Q: The target is fructosamine kinase from Brevibacterium: MTYRKSASHVPDGFFATEAAGLRWLAETRTVPVVEVRAVHAHALDLERLTEVPPTPQAARTFGAGLAALHRAPCPPHGTLPPGVEQYFFGPLSEPLPIDTAISESMGEASAVRLASLARLLDPGIPALGAVIDRLAAGQFDDDAPPARLHGDLWAGNLLFTEAGGTLIDPAAIAGHPLVDLAMLSLFGAPHLQDILAAWEDAYGTAELGADWRERLGLHQLFGLAAHAVLFGGGYRESTARLAERYA

The starting design is a 73-residue minibinder: MSYKERFLKVMLKILEWWQEEGDYTHEDVLDILERLFNTYPEEIEKIKDDVEKLPNEEAIEKLKEMIKELLSQ

A model of the two together, with the target as the first chain:
Amino acid sequence: MTYRKSASHVPDGFFATEAAGLRWLAETRTVPVVEVRAVHAHALDLERLTEVPPTPQAARTFGAGLAALHRAPCPPHGTLPPGVEQYFFGPLSEPLPIDTAISESMGEASAVRLASLARLLDPGIPALGAVIDRLAAGQFDDDAPPARLHGDLWAGNLLFTEAGGTLIDPAAIAGHPLVDLAMLSLFGAPHLQDILAAWEDAYGTAELGADWRERLGLHQLFGLAAHAVLFGGGYRESTARLAERYA
Amino acid sequence: MSYKERFLKVMLKILEWWQEEGDYTHEDVLDILERLFNTYPEEIEKIKDDVEKLPNEEAIEKLKEMIKELLSQ
Repeated sequence: MTYRKSASHVPDGFFATEAAGLRWLAETRTVPVVEVRAVHAHALDLERLTEVPPTPQAARTFGAGLAALHRAPCPPHGTLPPGVEQYFFGPLSEPLPIDTAISESMGEASAVRLASLARLLDPGIPALGAVIDRLAAGQFDDDAPPARLHGDLWAGNLLFTEAGGTLIDPAAIAGHPLVDLAMLSLFGAPHLQDILAAWEDAYGTAELGADWRERLGLHQLFGLAAHAVLFGGGYRESTARLAERYA
Repeated sequence: MSYKERFLKVMLKILEWWQEEGDYTHEDVLDILERLFNTYPEEIEKIKDDVEKLPNEEAIEKLKEMIKELLSQ
């Protein structure tokens, strides 16, 4: 069975980029990823998925698989999937203009992405600017190697099927492994604590330390800032409060 | 479909799955509450204390009522 994802108004290369991201994640053979059946200028043909109720066991299996994905060989931070020249994030009809940069520093790469969103917030958020400066200076860098990220991993892009927790709709990029956990934690997921515990068990704490959960907020700033740009409302205030923790 | 509309529909689906299957914890309910609060702070503030204190089944019904109200706007 095939599912067609289509739209009449997308940037050039949008569906080709999504397909490249799906294939990049799938080639690691670590977590289930929806299969790309065909790529068109204004559509993407995918494997049709049938959802099942999420269970603690499926959540733990997904968490361990996600850890394995994050441990797979990966180019430096900010690297896009093979053949991809432009990063797309946000609404299909009008993606956010996110800059990317390849760097050996997690913070430098993260700062470029986050600054793209900060420039769209009017008036600016001083605490967010301060965090961006600290990231750019490498003050949050750690020993974690870059990871292949889903890049938009929230409950809507994680479908539990008979094959387990299955990834759809990535904004794939190389980055800090906590970025995916941060996004998932920000917007909620079924059995989130089972996912996080299994991820920790499989990934280990040697590079991140046992207190890595305390740094999830740092990596949640991207998702919050993106939502503040798109939706305003409480997201702007939440972004400011969270940024103050790391400023 | 708007991003917020998609978010609300996903949250509603998760809550309905939990009710059908019965396999969830109080912590799971609080996680959903926190995510809804981040998206709709003014609206969720009105029900936050109730959801935190109610038995899980009643808390889920409260969350579903709020989500449906938001979707109707």

Where do they meet?

A: Mostly along target loops. Binder helix 1 runs past the target's F231, W154 to N157, D169, P190 and E51 to P54. Helix 2 lies against target S185 to G188 and Y235. All structures and binding outcomes here are computed, not measured.

Q: Taking the best design so far as the parent each time, what does T39M do?

A: Predicted affinity increases greatly, and this variant becomes the parent. On helix 2, threonine hydrogen-bonds to target Y235. Methionine gives up that bond but lies against both Y235 and F231, suggesting that a long nonpolar side chain suits these rings. Next door, binder N38 gains a backbone hydrogen bond with target G234.

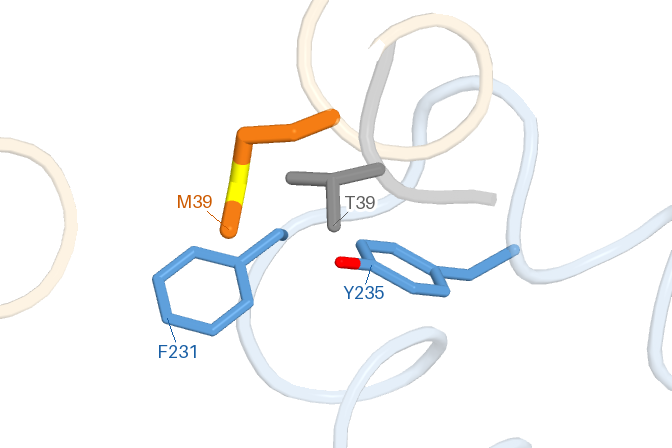
T39M beside target F231 and Y235, with the old side chain gray, the new one orange and target residues blue. The close-ups each come from a single predicted structure, whose polar contacts are dashed; the description keeps to bonds found in a majority of the models.

Q: What about N38Y?

A: Predicted binding is far weaker. Asparagine fits against target G234 and Y235 and hydrogen-bonds to S238, besides its backbone bond to G234. Tyrosine loses both bonds and only grazes Y235 and S238, probably because its rigid ring cannot sit as closely.

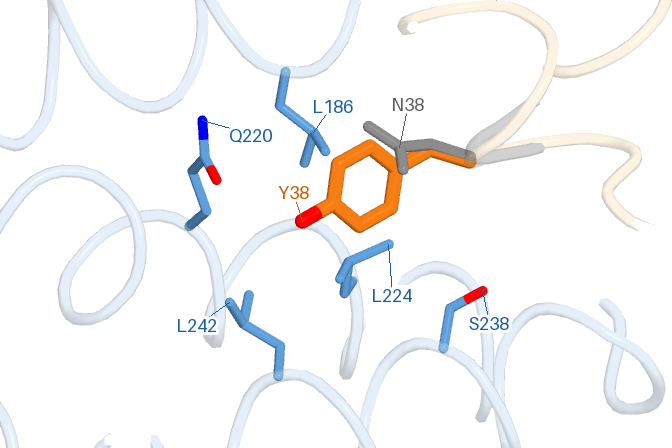
N38Y, with the old binder overlaid on the new pose, near target L186, Q220, L224, S238 and L242.

Q: And E21K+N38D?

A: The pair is predicted to impair binding. Aspartate keeps the bonds to target G234 and S238 but fits less snugly against G234. On helix 1, position 21 goes from brushing target P54 and H191 to brushing P53. Either the new charge at 38 or the reversed charge at 21 could be responsible.

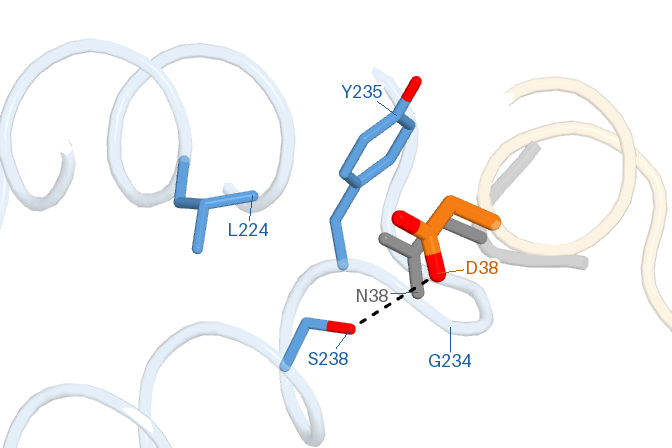
N38D near target L224, G234, Y235 and S238.

Q: How does E21S+M39A fare?

A: Predicted affinity decreases sharply. Alanine still touches target Y235 but cannot reach F231, while serine loses glutamate's faint contacts. The lost reach fits the T39M result, although E21S may share the blame.

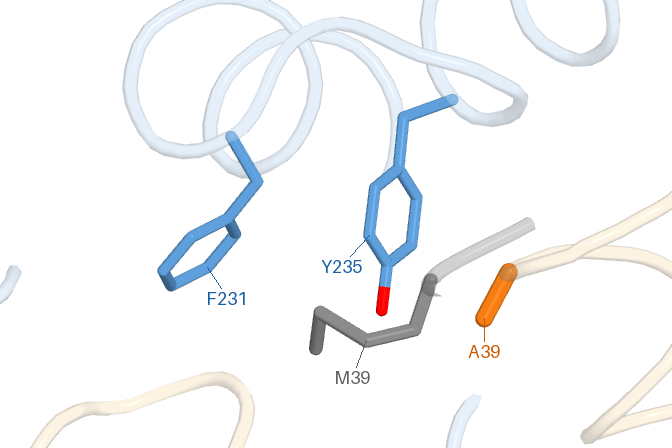
M39A beside target F231 and Y235.

Q: What happens with V10T+W17Y?

A: Predicted binding is improved, and both helix 1 substitutions carry forward. Threonine sits against target W154 and A155 as valine does, and tyrosine, like tryptophan, meets P54 and P190. Aromatic faces generally pair well with proline rings. Binder I14 gains contact with target P190, but such similar contacts do not reveal which substitution helps.

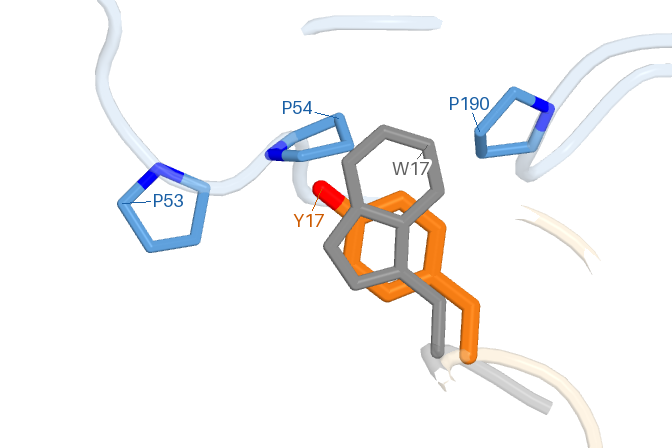
W17Y with target P53, P54 and P190.

Q: What about R6K+R35A?

A: Predicted binding is essentially unchanged, so the parent stays. On helix 1, lysine preserves arginine's contact with target W154, its hydrogen bonds to N157 and the G156 backbone, and its salt bridge with D169. It also settles against G156. On helix 2, alanine loses a hydrogen bond to the target's L186 backbone but still touches F187. Small gains and losses may cancel.

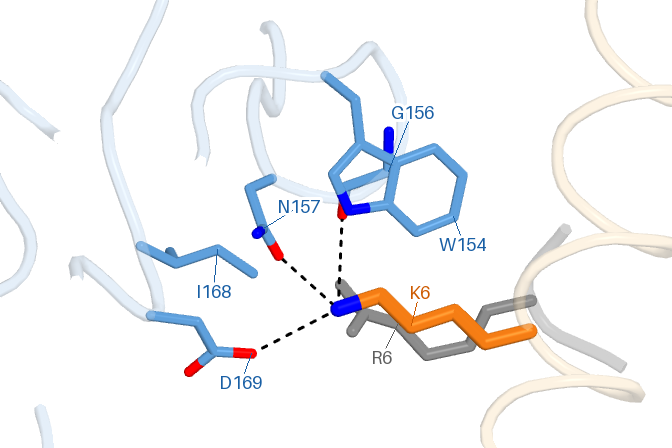
R6K among target W154, G156, N157, I168 and D169.

Q: And D31I alone?

A: Predicted affinity decreases. This helix 2 aspartate has no stable target contact, and isoleucine only skims target L186. Elsewhere, despite some new contacts, binder N38 loses its backbone bond with target G234, and binder D23 approaches the similarly negative target D194. Those indirect changes may explain the cost.

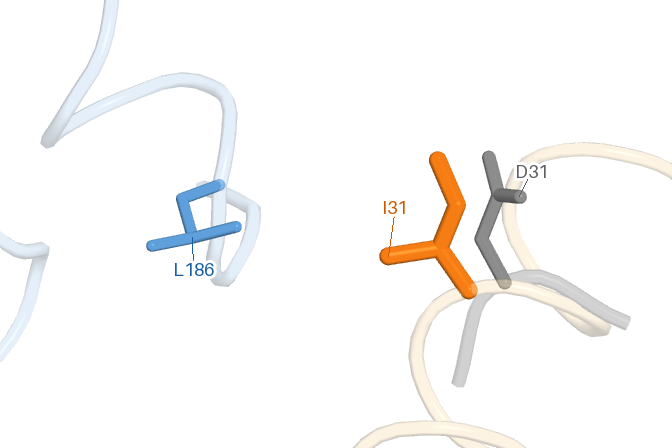
D31I near target L186.

Q: What does I14L+Y40F do?

A: It is predicted to impair binding, for reasons the contacts leave unexplained. Leucine on helix 1 meets target A189 and P190 just as isoleucine does, and loop position 40 makes no lasting target contact with either ring.

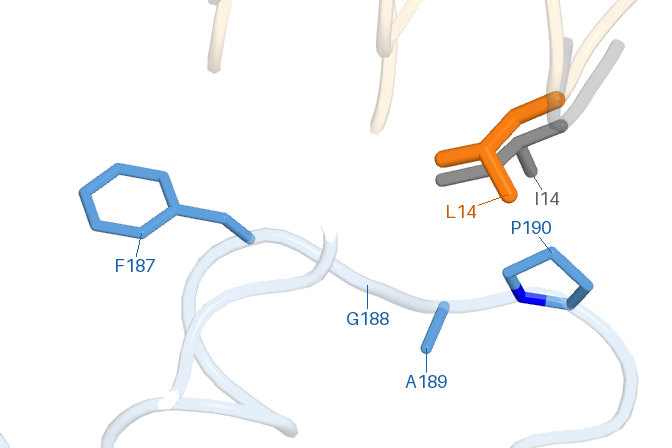
I14L alongside target F187, G188, A189 and P190.

Q: How about M11I+R35E?

A: Predicted binding is weaker. Position 11 on helix 1 loses its light touch on target F187. Glutamate at 35 still meets F187 but, unlike arginine, cannot donate a hydrogen bond to the L186 backbone. R6K+R35A loses that bond without a net penalty, so the negative charge or the change at 11 seems a likelier cause.

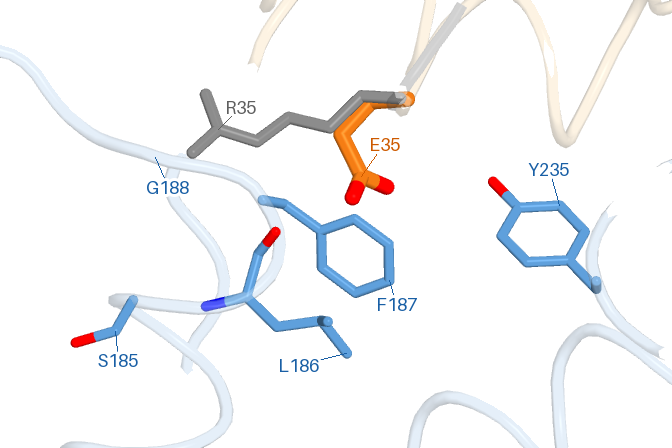
R35E near target S185 to G188 and Y235.

Q: And N38R?

A: Predicted binding is reduced. Arginine keeps the hydrogen bond to target S238 and extends to L224, but the backbone bond with G234 disappears, as does the salt bridge from binder E34 to target R241. Broader contact apparently does not repay those losses.

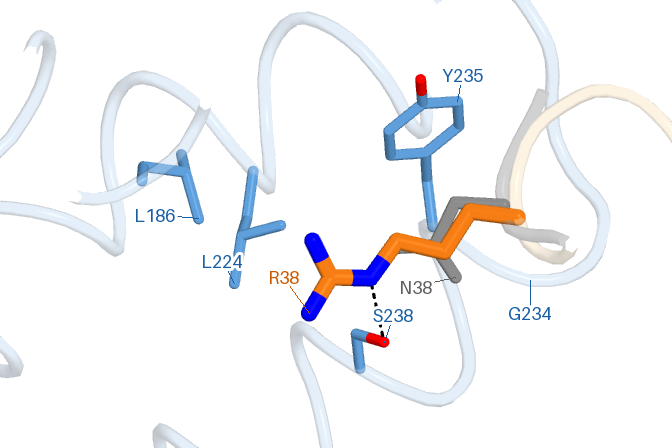
N38R among target L186, L224, G234, Y235 and S238.

Q: What comes of E21D+D31I?

A: Predicted affinity increases, making this the new parent. Where glutamate only brushes target H191, the shorter aspartate hydrogen-bonds to it, and binder D23 now does too. Isoleucine adds faint contacts with target L186 to G188. Since D31I alone sets the same parent back, E21D appears to supply the benefit, either by itself or in concert with I31.

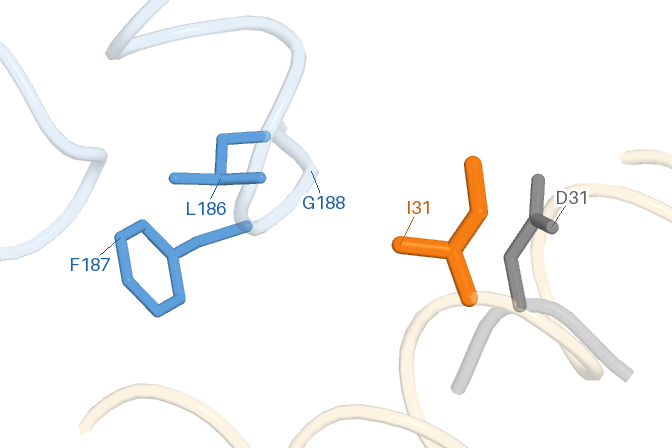
D31I near target L186, F187 and G188.

Q: What about R6L+D21T?

A: Predicted binding is much weaker. Leucine rests against target W154 but cannot replace arginine's hydrogen bonds to G156 and N157 or its salt bridge with D169. Threonine also drops the bond to target H191. Two polar attachments vanish together, so their costs cannot be separated.

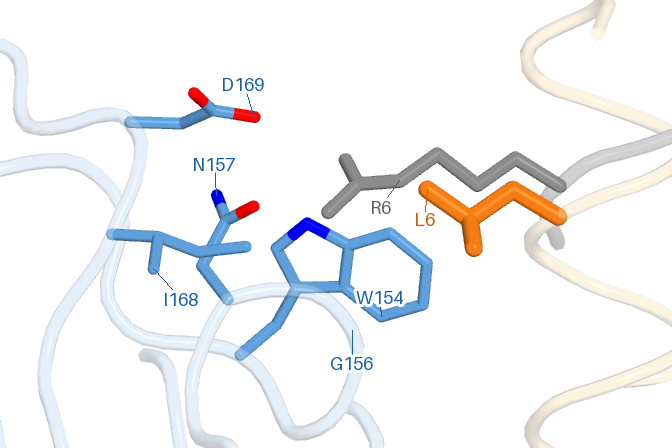
R6L among target W154, G156, N157, I168 and D169.

Q: And D21E+N38V?

A: This variant is predicted to impair binding severely. In the parent, D21 bonds to target H191 and N38 to target S238. The variant cannot be placed reliably on the target, so its contacts are unknown. Valine has no hydrogen-bonding side chain, and glutamate may be too long to meet H191 well, but both explanations are conjecture.

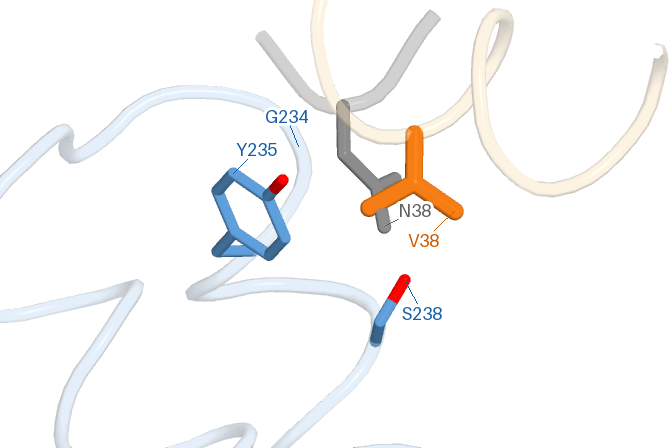
N38V with target G234, Y235 and S238.

Q: How does M11H+I14A do?

A: Predicted affinity decreases steeply. Isoleucine sits against target P190, which alanine hardly reaches. Methionine lightly touches target W154 and F187, and the more polar histidine grazes only F187. Binder F7 also loses contact with F187, and binder E34 its salt bridge with target R241. Together the substitutions probably erode the nonpolar face of helix 1.

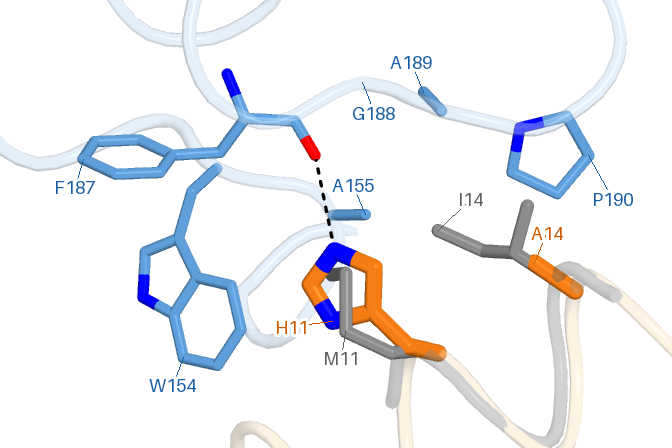
M11H+I14A near target W154, A155 and F187 to P190.

Q: What does R6K+R35A do on the current parent?

A: Here predicted binding is stronger, and both substitutions are kept. Lysine retains the bonds to target G156, N157 and D169 and adds close contact with W154 and G156, which arginine lacks in this parent. Alanine gives up target L186 but stays against F187, and its backbone hydrogen-bonds to Y235. The same pair is neutral before E21D+D31I, so its value seems to depend on the surrounding sequence.

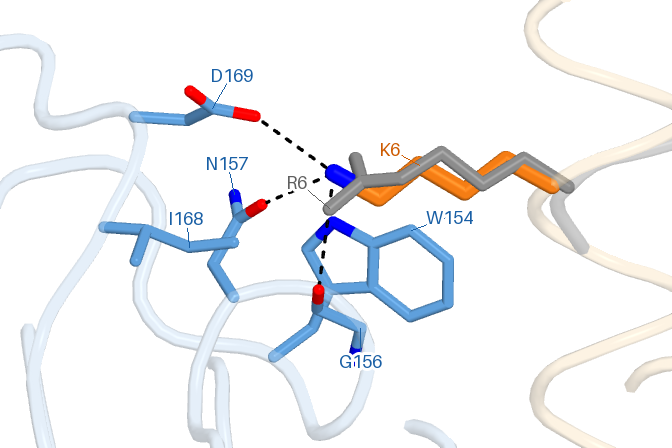
R6K beside target W154, G156, N157, I168 and D169.

Q: Which design is best overall?

A: The one carrying R6K+V10T+W17Y+E21D+D31I+R35A+T39M, with predicted binding far stronger than the starting design's: MSYKEKFLKTMLKILEYWQEDGDYTHEDVLIILEALFNMYPEEIEKIKDDVEKLPNEEAIEKLKEMIKELLSQ

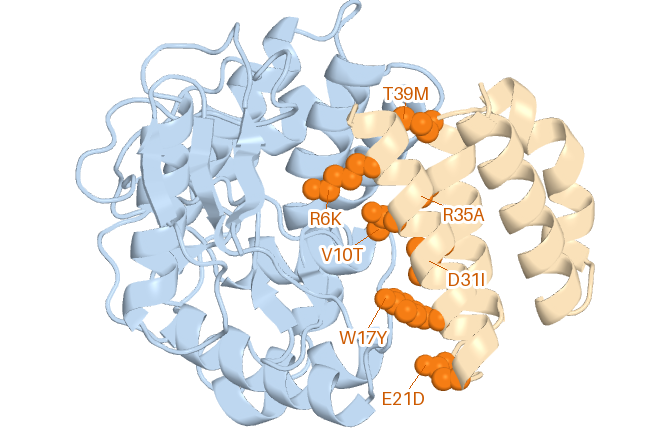
The final complex, with the target pale blue, the binder pale orange and side chains that differ from the start as orange spheres.

Q: What does this target want from a binder?

A: The predictions favor nonpolar contact with its aromatic rings and prolines, held in place by polar bonds. The clearest case is a long hydrophobic side chain at binder position 39, where methionine spans target F231 and Y235. On helix 1, Y3, F7, T10 and M11 gather around target W154, while I14 and an aromatic ring at 17 meet the prolines.

For polar contacts, they favor a positive side chain at 6 facing target D169, aspartate at 21 facing target H191, and asparagine at 38 beside target G234 and S238. Binder K13 and E34 form salt bridges with target E51 and R241, though no variant tests them. I31 and A35 lie against target F187 but are favored only in combination with other substitutions.

The predictions argue against bulky replacements at 38 and against D31I alone. Less certainly, because the evidence comes from pairs, they disfavor alanine at 14 or 39, an uncharged residue at 6, replacing M11, and negative charge at 35 or 38.